# Fitting a minibinder to a mixed hydrophobic and charged surface on PhoB

The site on PhoB (SphR), a phosphate regulon transcriptional regulator from Actinomycetes, sets tryptophans and valines beside threonines and charged side chains. A binder has to cover the nonpolar groups while offering the polar ones something in return for the water they lose. Here an 89-residue minibinder is varied against that surface. Every structure and every change in binding comes from a computer model's assessment of predicted interfaces, and none is measured.

Target sequence: MPAVRRLQLGSLTIDTGRLTVEIDDEEVHLTPTELRILMLLTEEPGNVYSREKMAYTVWGYQWAGDSRVVDVHIQRLRKKIGSTRIETVRGFGYRFAG

Starting binder: DNVYDEEQLKLAARLFRKMYKIYKNGGSAEDLFKALRNAPVEEKAAFMDIFFAIAMQLGLDVKSNDSDYQLKAFAKIARIFLKRYKKLQ

Co-folded model of the target and the binder:
Amino acid sequence: MPAVRRLQLGSLTIDTGRLTVEIDDEEVHLTPTELRILMLLTEEPGNVYSREKMAYTVWGYQWAGDSRVVDVHIQRLRKKIGSTRIETVRGFGYRFAG
Amino acid sequence: DNVYDEEQLKLAARLFRKMYKIYKNGGSAEDLFKALRNAPVEEKAAFMDIFFAIAMQLGLDVKSNDSDYQLKAFAKIARIFLKRYKKLQ
Repeated sequence: MPAVRRLQLGSLTIDTGRLTVEIDDEEVHLTPTELRILMLLTEEPGNVYSREKMAYTVWGYQWAGDSRVVDVHIQRLRKKIGSTRIETVRGFGYRFAG
Repeated sequence: DNVYDEEQLKLAARLFRKMYKIYKNGGSAEDLFKALRNAPVEEKAAFMDIFFAIAMQLGLDVKSNDSDYQLKAFAKIARIFLKRYKKLQ
């Protein structure tokens, strides 16, 4: 029996069973990588994740040699879900702020 | 499929084509990884998103250290993506 997990974070809803994201009940279409990054950041909202940690978690060490790839996906994600939900913690990485 | 915008598809296609050409010319897995490392970051980002999405759909082992496996897995994914991309043009 699969466990369906719905996270409600203000107006943002993440359904990990259906792999869907909604803002105010409107679906937002994320790529698989964007969704994995968002799910990582929202596992413990407020926790700071380094670019290297994010790249390793998403792609593994063999493929994650250029952590700047994370920045590209964060920019794309911000455009889709709003620029204030993901904060840059200068010198440390990124966190989900709401 | 529908989650990738035209820009992501174009960026990924540039790198997939470059790497697939290396593969067809007898290049090694190391040659493919070198091309990936040297690619513009935007192409890398689009490629890695699509590559991993297709690899997951096919159940391929992206953590394998076997060079022959890596080459064959890349070629399979590249053919699927490039065929799909041509149909969208």

Target residues are labeled as such, and all others belong to the binder. At the start, helix 3 lies across the site, with Met48 and Phe52 against target Trp59 and Trp63, Asp49 hydrogen-bonded to target Thr31 and Thr33, and Lys44 paired with target Asp66. Each trial makes substitutions in the best design so far, the incumbent, and is compared with it.

## Trial 1: Asp1 to Ser, Met48 to Leu

This pair gives a better predicted binder, which becomes the incumbent. Position 1 has no stable target contact before or after. Leu48 meets target Trp59, Trp63 and Val69 as methionine does, while Phe47 now reaches target Trp63 and Met56 reaches target Pro32. Leucine may fill the hydrophobic patch with less flexibility to give up, though neither substitution is tested alone.

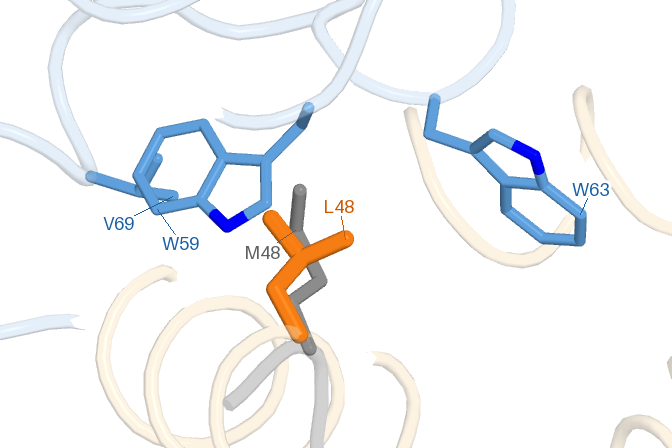
Met48 to Leu beside target Trp59, Trp63 and Val69, with the old side chain gray, the new one orange and target residues blue. Here and below, any dashes link polar atoms that lie close in one sampled model; the description keeps to bonds found in a majority of the models.

## Trial 2: Tyr4 to Val, Leu36 to Phe, Arg37 to Tyr, Leu48 to Val

Predicted affinity is far lower, so the incumbent stays. Val48 keeps target Trp59 but loses target Trp63 and Val69, and Val4 leaves target Thr31. In helix 2, Phe36 retains target Trp63 and Tyr37 finds target Gly65. The valines are plausibly too short to cover the surfaces their predecessors reach.

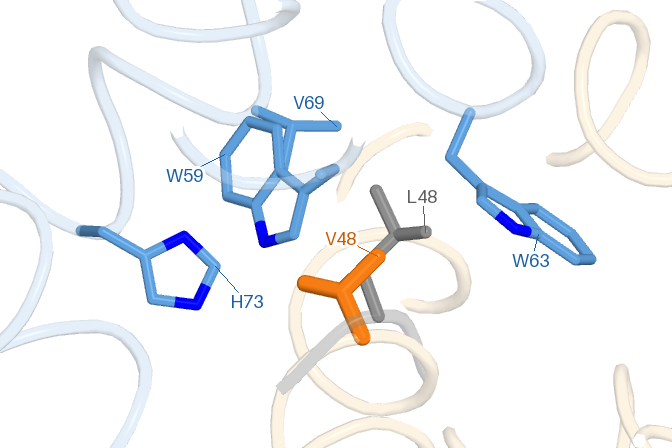
Leu48 to Val with target Trp59, Trp63, Val69 and His73.

## Trial 3: Ala46 to Ser, Asn65 to Lys

The prediction is essentially unchanged, and neither substitution is kept. Ser46 adds a hydrogen bond from helix 3 to target Arg76, while loop position 65 only grazes target Gln62 with either side chain. A new hydrogen bond may do little more than replace one to water.

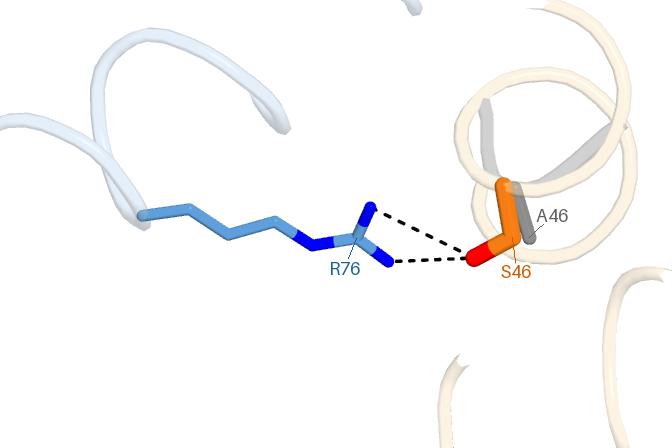
Ala46 to Ser beside target Arg76.

## Trial 4: Gln8 to Glu, Arg37 to Asn

This variant comes out behind in the prediction and is dropped. Glu8, in helix 1, adds a salt bridge to the existing contact with target Arg76, and Asn37 brushes target Gly65 and Asp66. Meanwhile, close packing is lost between Lys44 and target Asp66 and between Asp49 and target Thr33, which may outweigh the new charge pair.

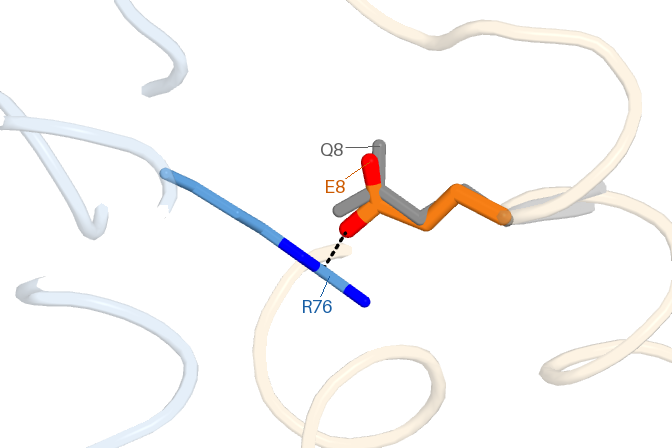
Gln8 to Glu beside target Arg76.

## Trial 5: Val3 to Pro, Asp49 to Glu, Gln70 to Leu, Ala75 to Pro

The set is computed to be strongly unfavorable and is discarded. The substituted residues' contacts do not explain why: Pro3 gains target Leu30 and Lys80, Glu49 still hydrogen-bonds to target Thr31 and Thr33, and Leu70 reaches target Trp63. Elsewhere, however, Phe47, Met56 and Val62 lose contacts. Proline cannot donate a helical hydrogen bond, so Pro75 may distort helix 4, and the longer Glu49 could shift helix 3.

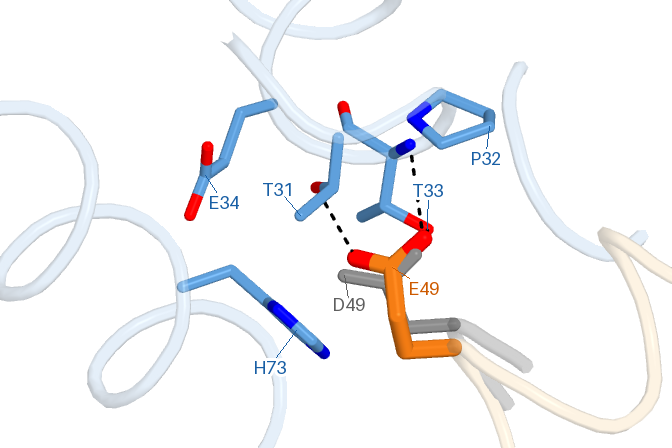
Asp49 to Glu with target Thr31, Pro32, Thr33, Glu34 and His73.

## Trial 6: Lys44 to Arg, Lys63 to Phe

Predicted affinity stays about level, and the incumbent is retained. Arg44 preserves the positive charge and the salt bridge to target Asp66. In the loop after helix 3, Phe63 lies along target Val58, Trp59 and Gly60. It removes a positive charge near target Arg36 but gives up a hydrogen bond to the backbone of target Thr57, and these effects may cancel.

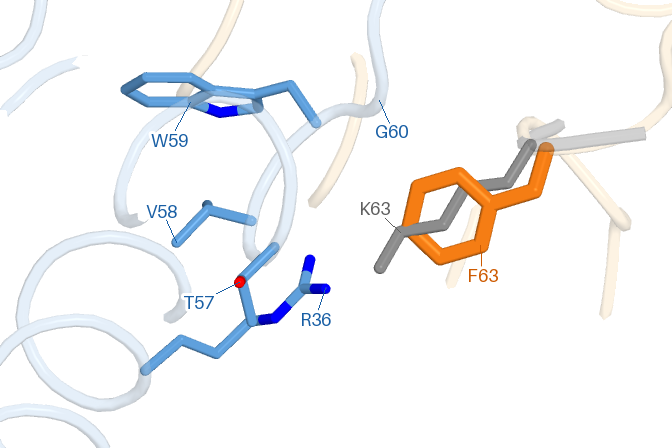
Lys63 to Phe with target Arg36, Thr57, Val58, Trp59 and Gly60.

## Trial 7: Val3 to Pro, Gln8 to Glu, Leu36 to Phe, Arg37 to Asn

Predicted affinity is higher, and all four substitutions enter the incumbent. Pro3 keeps valine's contacts with target His29 and Thr31, adds target Leu30, and hydrogen-bonds through its backbone to target Lys80. Its ring may hold the N-terminal loop in a suitable shape. Glu8 forms a salt bridge with target Arg76, Phe36 stays against target Trp63, and Asn37 has no lasting contact.

Glu8 and Asn37 alone fall behind on the same background in trial 4, so the difference lies with Pro3, Phe36 or both.

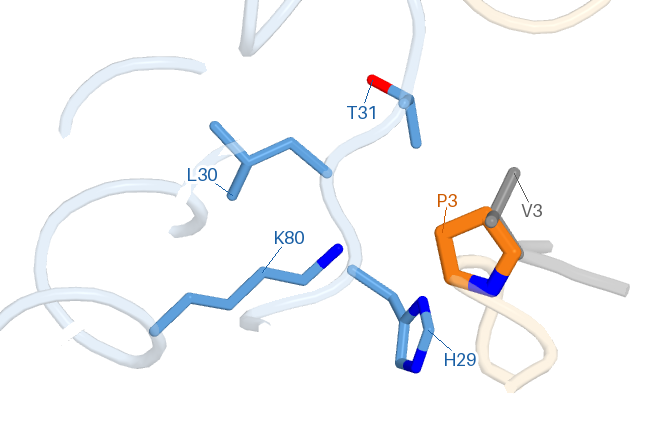
Val3 to Pro with target His29, Leu30, Thr31 and Lys80.

## Trial 8: Phe33 to Gln, Met56 to Gly

The result is a poorer predicted binder and is set aside. In helix 2, Gln33 trades a ring resting against target Gln62 and Trp63 for a hydrogen bond to the backbone of target Gln62. Gly56 loses methionine's contact with target Pro32 and may loosen helix 3. Both remove nonpolar surface, a likely source of the loss.

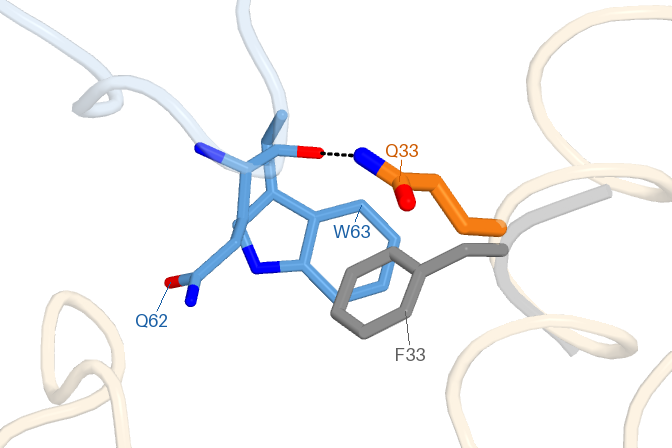
Phe33 to Gln beside target Gln62 and Trp63.

## Trial 9: Asn25 to Ala, Asn65 to Lys

These substitutions are computed to be roughly neutral and are not adopted. Position 25, in helix 1, has no stable target contact in either form, and position 65 again only skims target Gln62. Little changes at the interface, which fits the outcome.

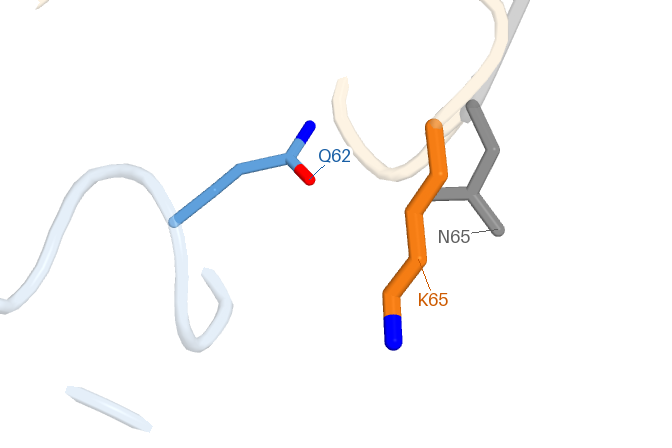
Asn65 to Lys beside target Gln62.

## Trial 10: Pro3 to Thr, Leu11 to Asp, Ala45 to Phe, Asn65 to Ser

Predicted affinity is lower, and the incumbent stands. Thr3 hydrogen-bonds to target His29 but loses target Leu30 and Lys80, while Asp11 and Ser65 shed only marginal contacts. In helix 3, Phe45 reaches target Arg76 but gives up target Val69 and alanine's backbone hydrogen bond to target His73. Asp49 also loses its bond to target Thr33, suggesting that the bulky ring may displace the helix.

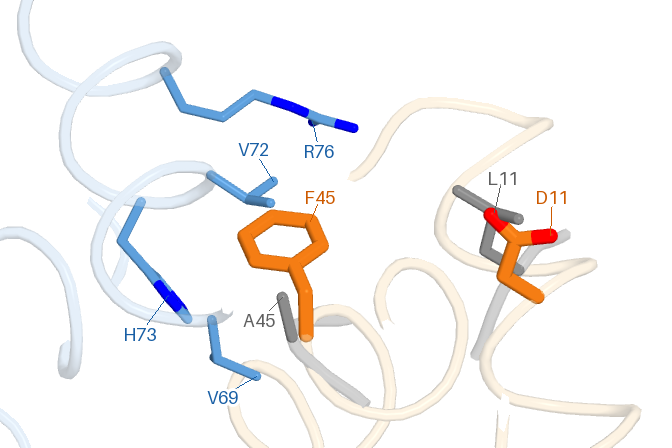
Ala45 to Phe and Leu11 to Asp with target Val69, Val72, His73 and Arg76.

## Trial 11: Ala45 to Glu, Asp49 to Met

This pair comes out far behind in the prediction and is rejected. Glu45 gains a salt bridge to target Arg76 but, like Phe45, loses target Val69 and the backbone bond to target His73. Met49 touches target Thr31 and Arg76 without aspartate's hydrogen bonds to the target threonines. The new charge pair apparently cannot replace that close polar fit.

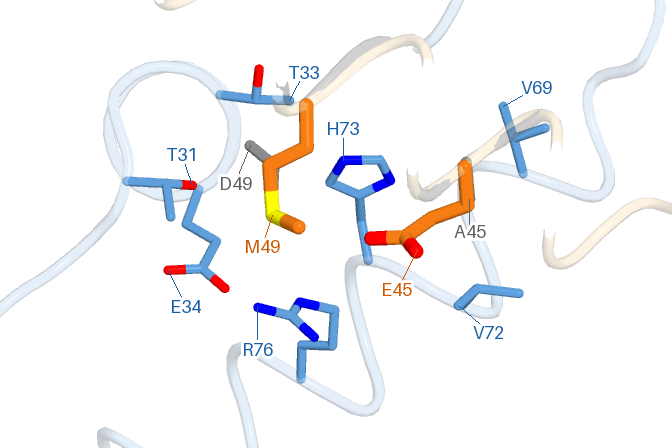
Asp49 to Met and Ala45 to Glu with target Thr31, Thr33, Val69, His73 and Arg76.

## Trial 12: Ser1 to His, Tyr4 to Asn

The change is computed to be unfavorable, leaving the incumbent in place. Its Ser1 now rests against target His29 and its Tyr4 against target Thr31, and neither replacement holds a stable contact. The N-terminal loop therefore seems to be a working part of the interface.

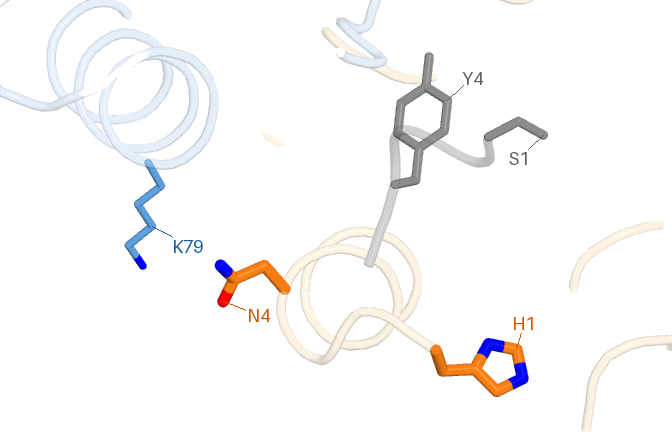
Tyr4 to Asn and Ser1 to His with target Lys79, the old binder overlaid on the new pose.

## Trial 13: Tyr4 to Phe, Phe33 to Trp, Lys44 to Tyr, Phe52 to Tyr

A much poorer predicted binder results, and nothing is kept. Phe4 retains target Thr31, and Trp33 retains target Trp63 while leaving target Gln62. Tyr44 replaces the salt bridge with hydrogen bonds to target Asp66 and Arg68. Tyr52 bonds to the backbone of target Trp59 but loses target Trp63, perhaps because satisfying its hydroxyl moves the ring. The lost charge pair and lost aromatic contact are both plausible causes.

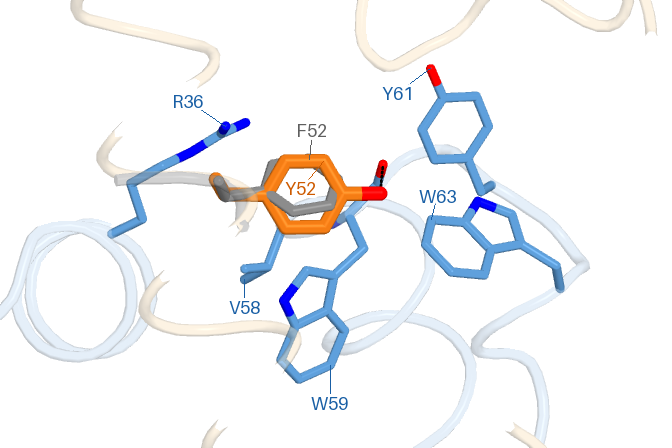
Phe52 to Tyr with target Arg36, Val58, Trp59, Tyr61 and Trp63.

## Trial 14: Pro3 to Asp, Glu8 to Asp, Phe47 to Tyr, Gln70 to Pro

Predicted affinity is much lower, so the variant is dropped. Asp3 holds only target His29, losing target Leu30, Thr31 and Lys80. The shorter Asp8 keeps the salt bridge to target Arg76 without lying against it, and Tyr47 still meets target Trp63. Pro70 loses a hydrogen bond to target Gln62 and may strain helix 4. The damage could well be shared among several positions.

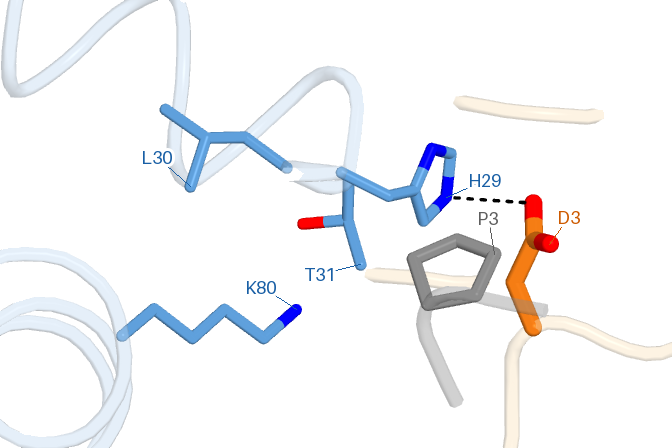
Pro3 to Asp with target His29, Leu30, Thr31 and Lys80.

## Trial 15: Leu48 to Asn, Ala53 to Arg

Together these are computed to be highly unfavorable, and the incumbent remains. Asn48 loses target Trp63 and Val69, as Val48 does in trial 2, and brings an amide into a hydrophobic patch. Arg53 loses alanine's contact with target Pro32. Even the distant Pro3 loses contacts, suggesting that a mismatch on helix 3 shifts the whole binder.

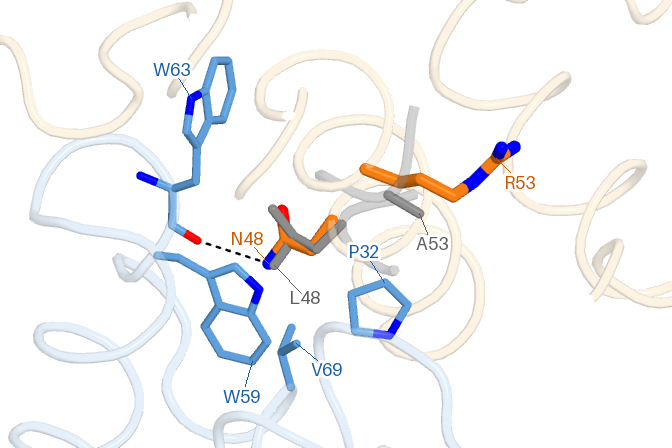
Leu48 to Asn and Ala53 to Arg with target Pro32, Trp59, Trp63 and Val69.

## Trial 16: Tyr4 to Gln, Lys44 to Gly

In the prediction this variant trails far behind, and it is not carried forward. Gln4 leaves target Thr31, as valine and asparagine do at this position. Gly44 has no side chain to pair with target Asp66 and may also weaken helix 3. Pro3 loses much of its hold too, so both the loop and the helix may be affected.

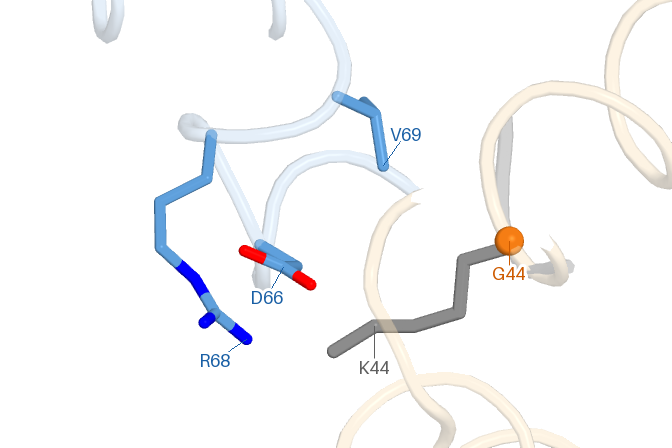
Lys44 to Gly with target Asp66, Arg68 and Val69.

## Trial 17: Ala46 to Ser, Gln70 to Leu

This pair comes out ahead in the prediction and joins the incumbent. Ser46 hydrogen-bonds to target Arg76, where alanine makes no stable contact. From helix 4, Leu70 exchanges a hydrogen bond to target Gln62 for nonpolar contact with target Trp63. Ser46 is part of a neutral pair in trial 3, which hints that covering the tryptophan matters more, but the backgrounds differ and neither substitution is isolated.

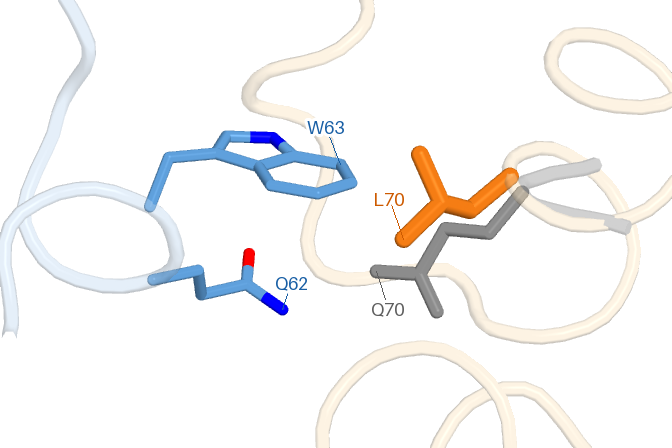
Gln70 to Leu beside target Gln62 and Trp63.

## The resulting design

The best design overall combines trials 1, 7 and 17, carrying Ser1, Pro3, Glu8, Phe36, Asn37, Ser46, Leu48 and Leu70. It is a far better predicted binder than the start, and its interface is modeled with confidence.

Final binder: SNPYDEEELKLAARLFRKMYKIYKNGGSAEDLFKAFNNAPVEEKASFLDIFFAIAMQLGLDVKSNDSDYLLKAFAKIARIFLKRYKKLQ

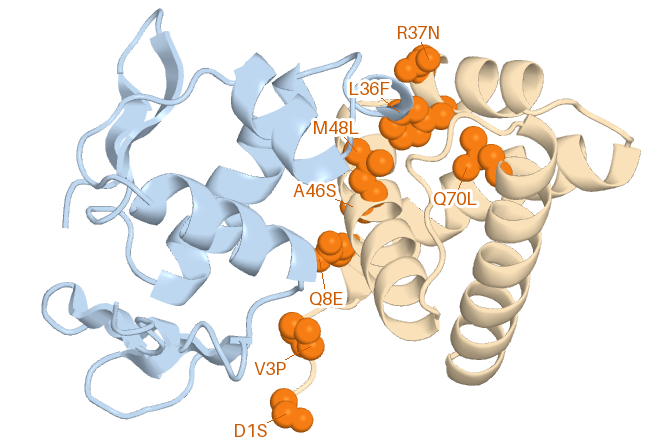
The final complex, with the target pale blue, the binder pale orange and side chains that differ from the start as orange spheres.

## What this target wants from a binder

The predictions favor a hydrophobic enclosure for target Trp63, built from Phe33, Phe36, Phe47, Leu48, Phe51, Phe52 and Leu70, with Leu48 and Phe52 also covering target Trp59. Along helix 3 they favor a positive side chain at 44, lysine or arginine, for target Asp66, and aspartate at 49 for target Thr31 and Thr33. Small alanines at 45 and 53 appear to let that helix sit close to target His73 and Pro32. In the N-terminal loop, proline at 3 and an aromatic ring at 4 cover the stretch from target His29 to Thr31.

Designs fare worse in the predictions when they shorten the side chain at 48, make the tryptophan enclosure more polar, enlarge 45 or 53, remove the charge at 44, or put proline in helix 4. Glu8 and Ser46 give target Arg76 polar partners, but an added salt bridge or hydrogen bond does not reliably raise predicted affinity. Because every trial combines substitutions, these preferences are inferences, firmest where several variants point the same way.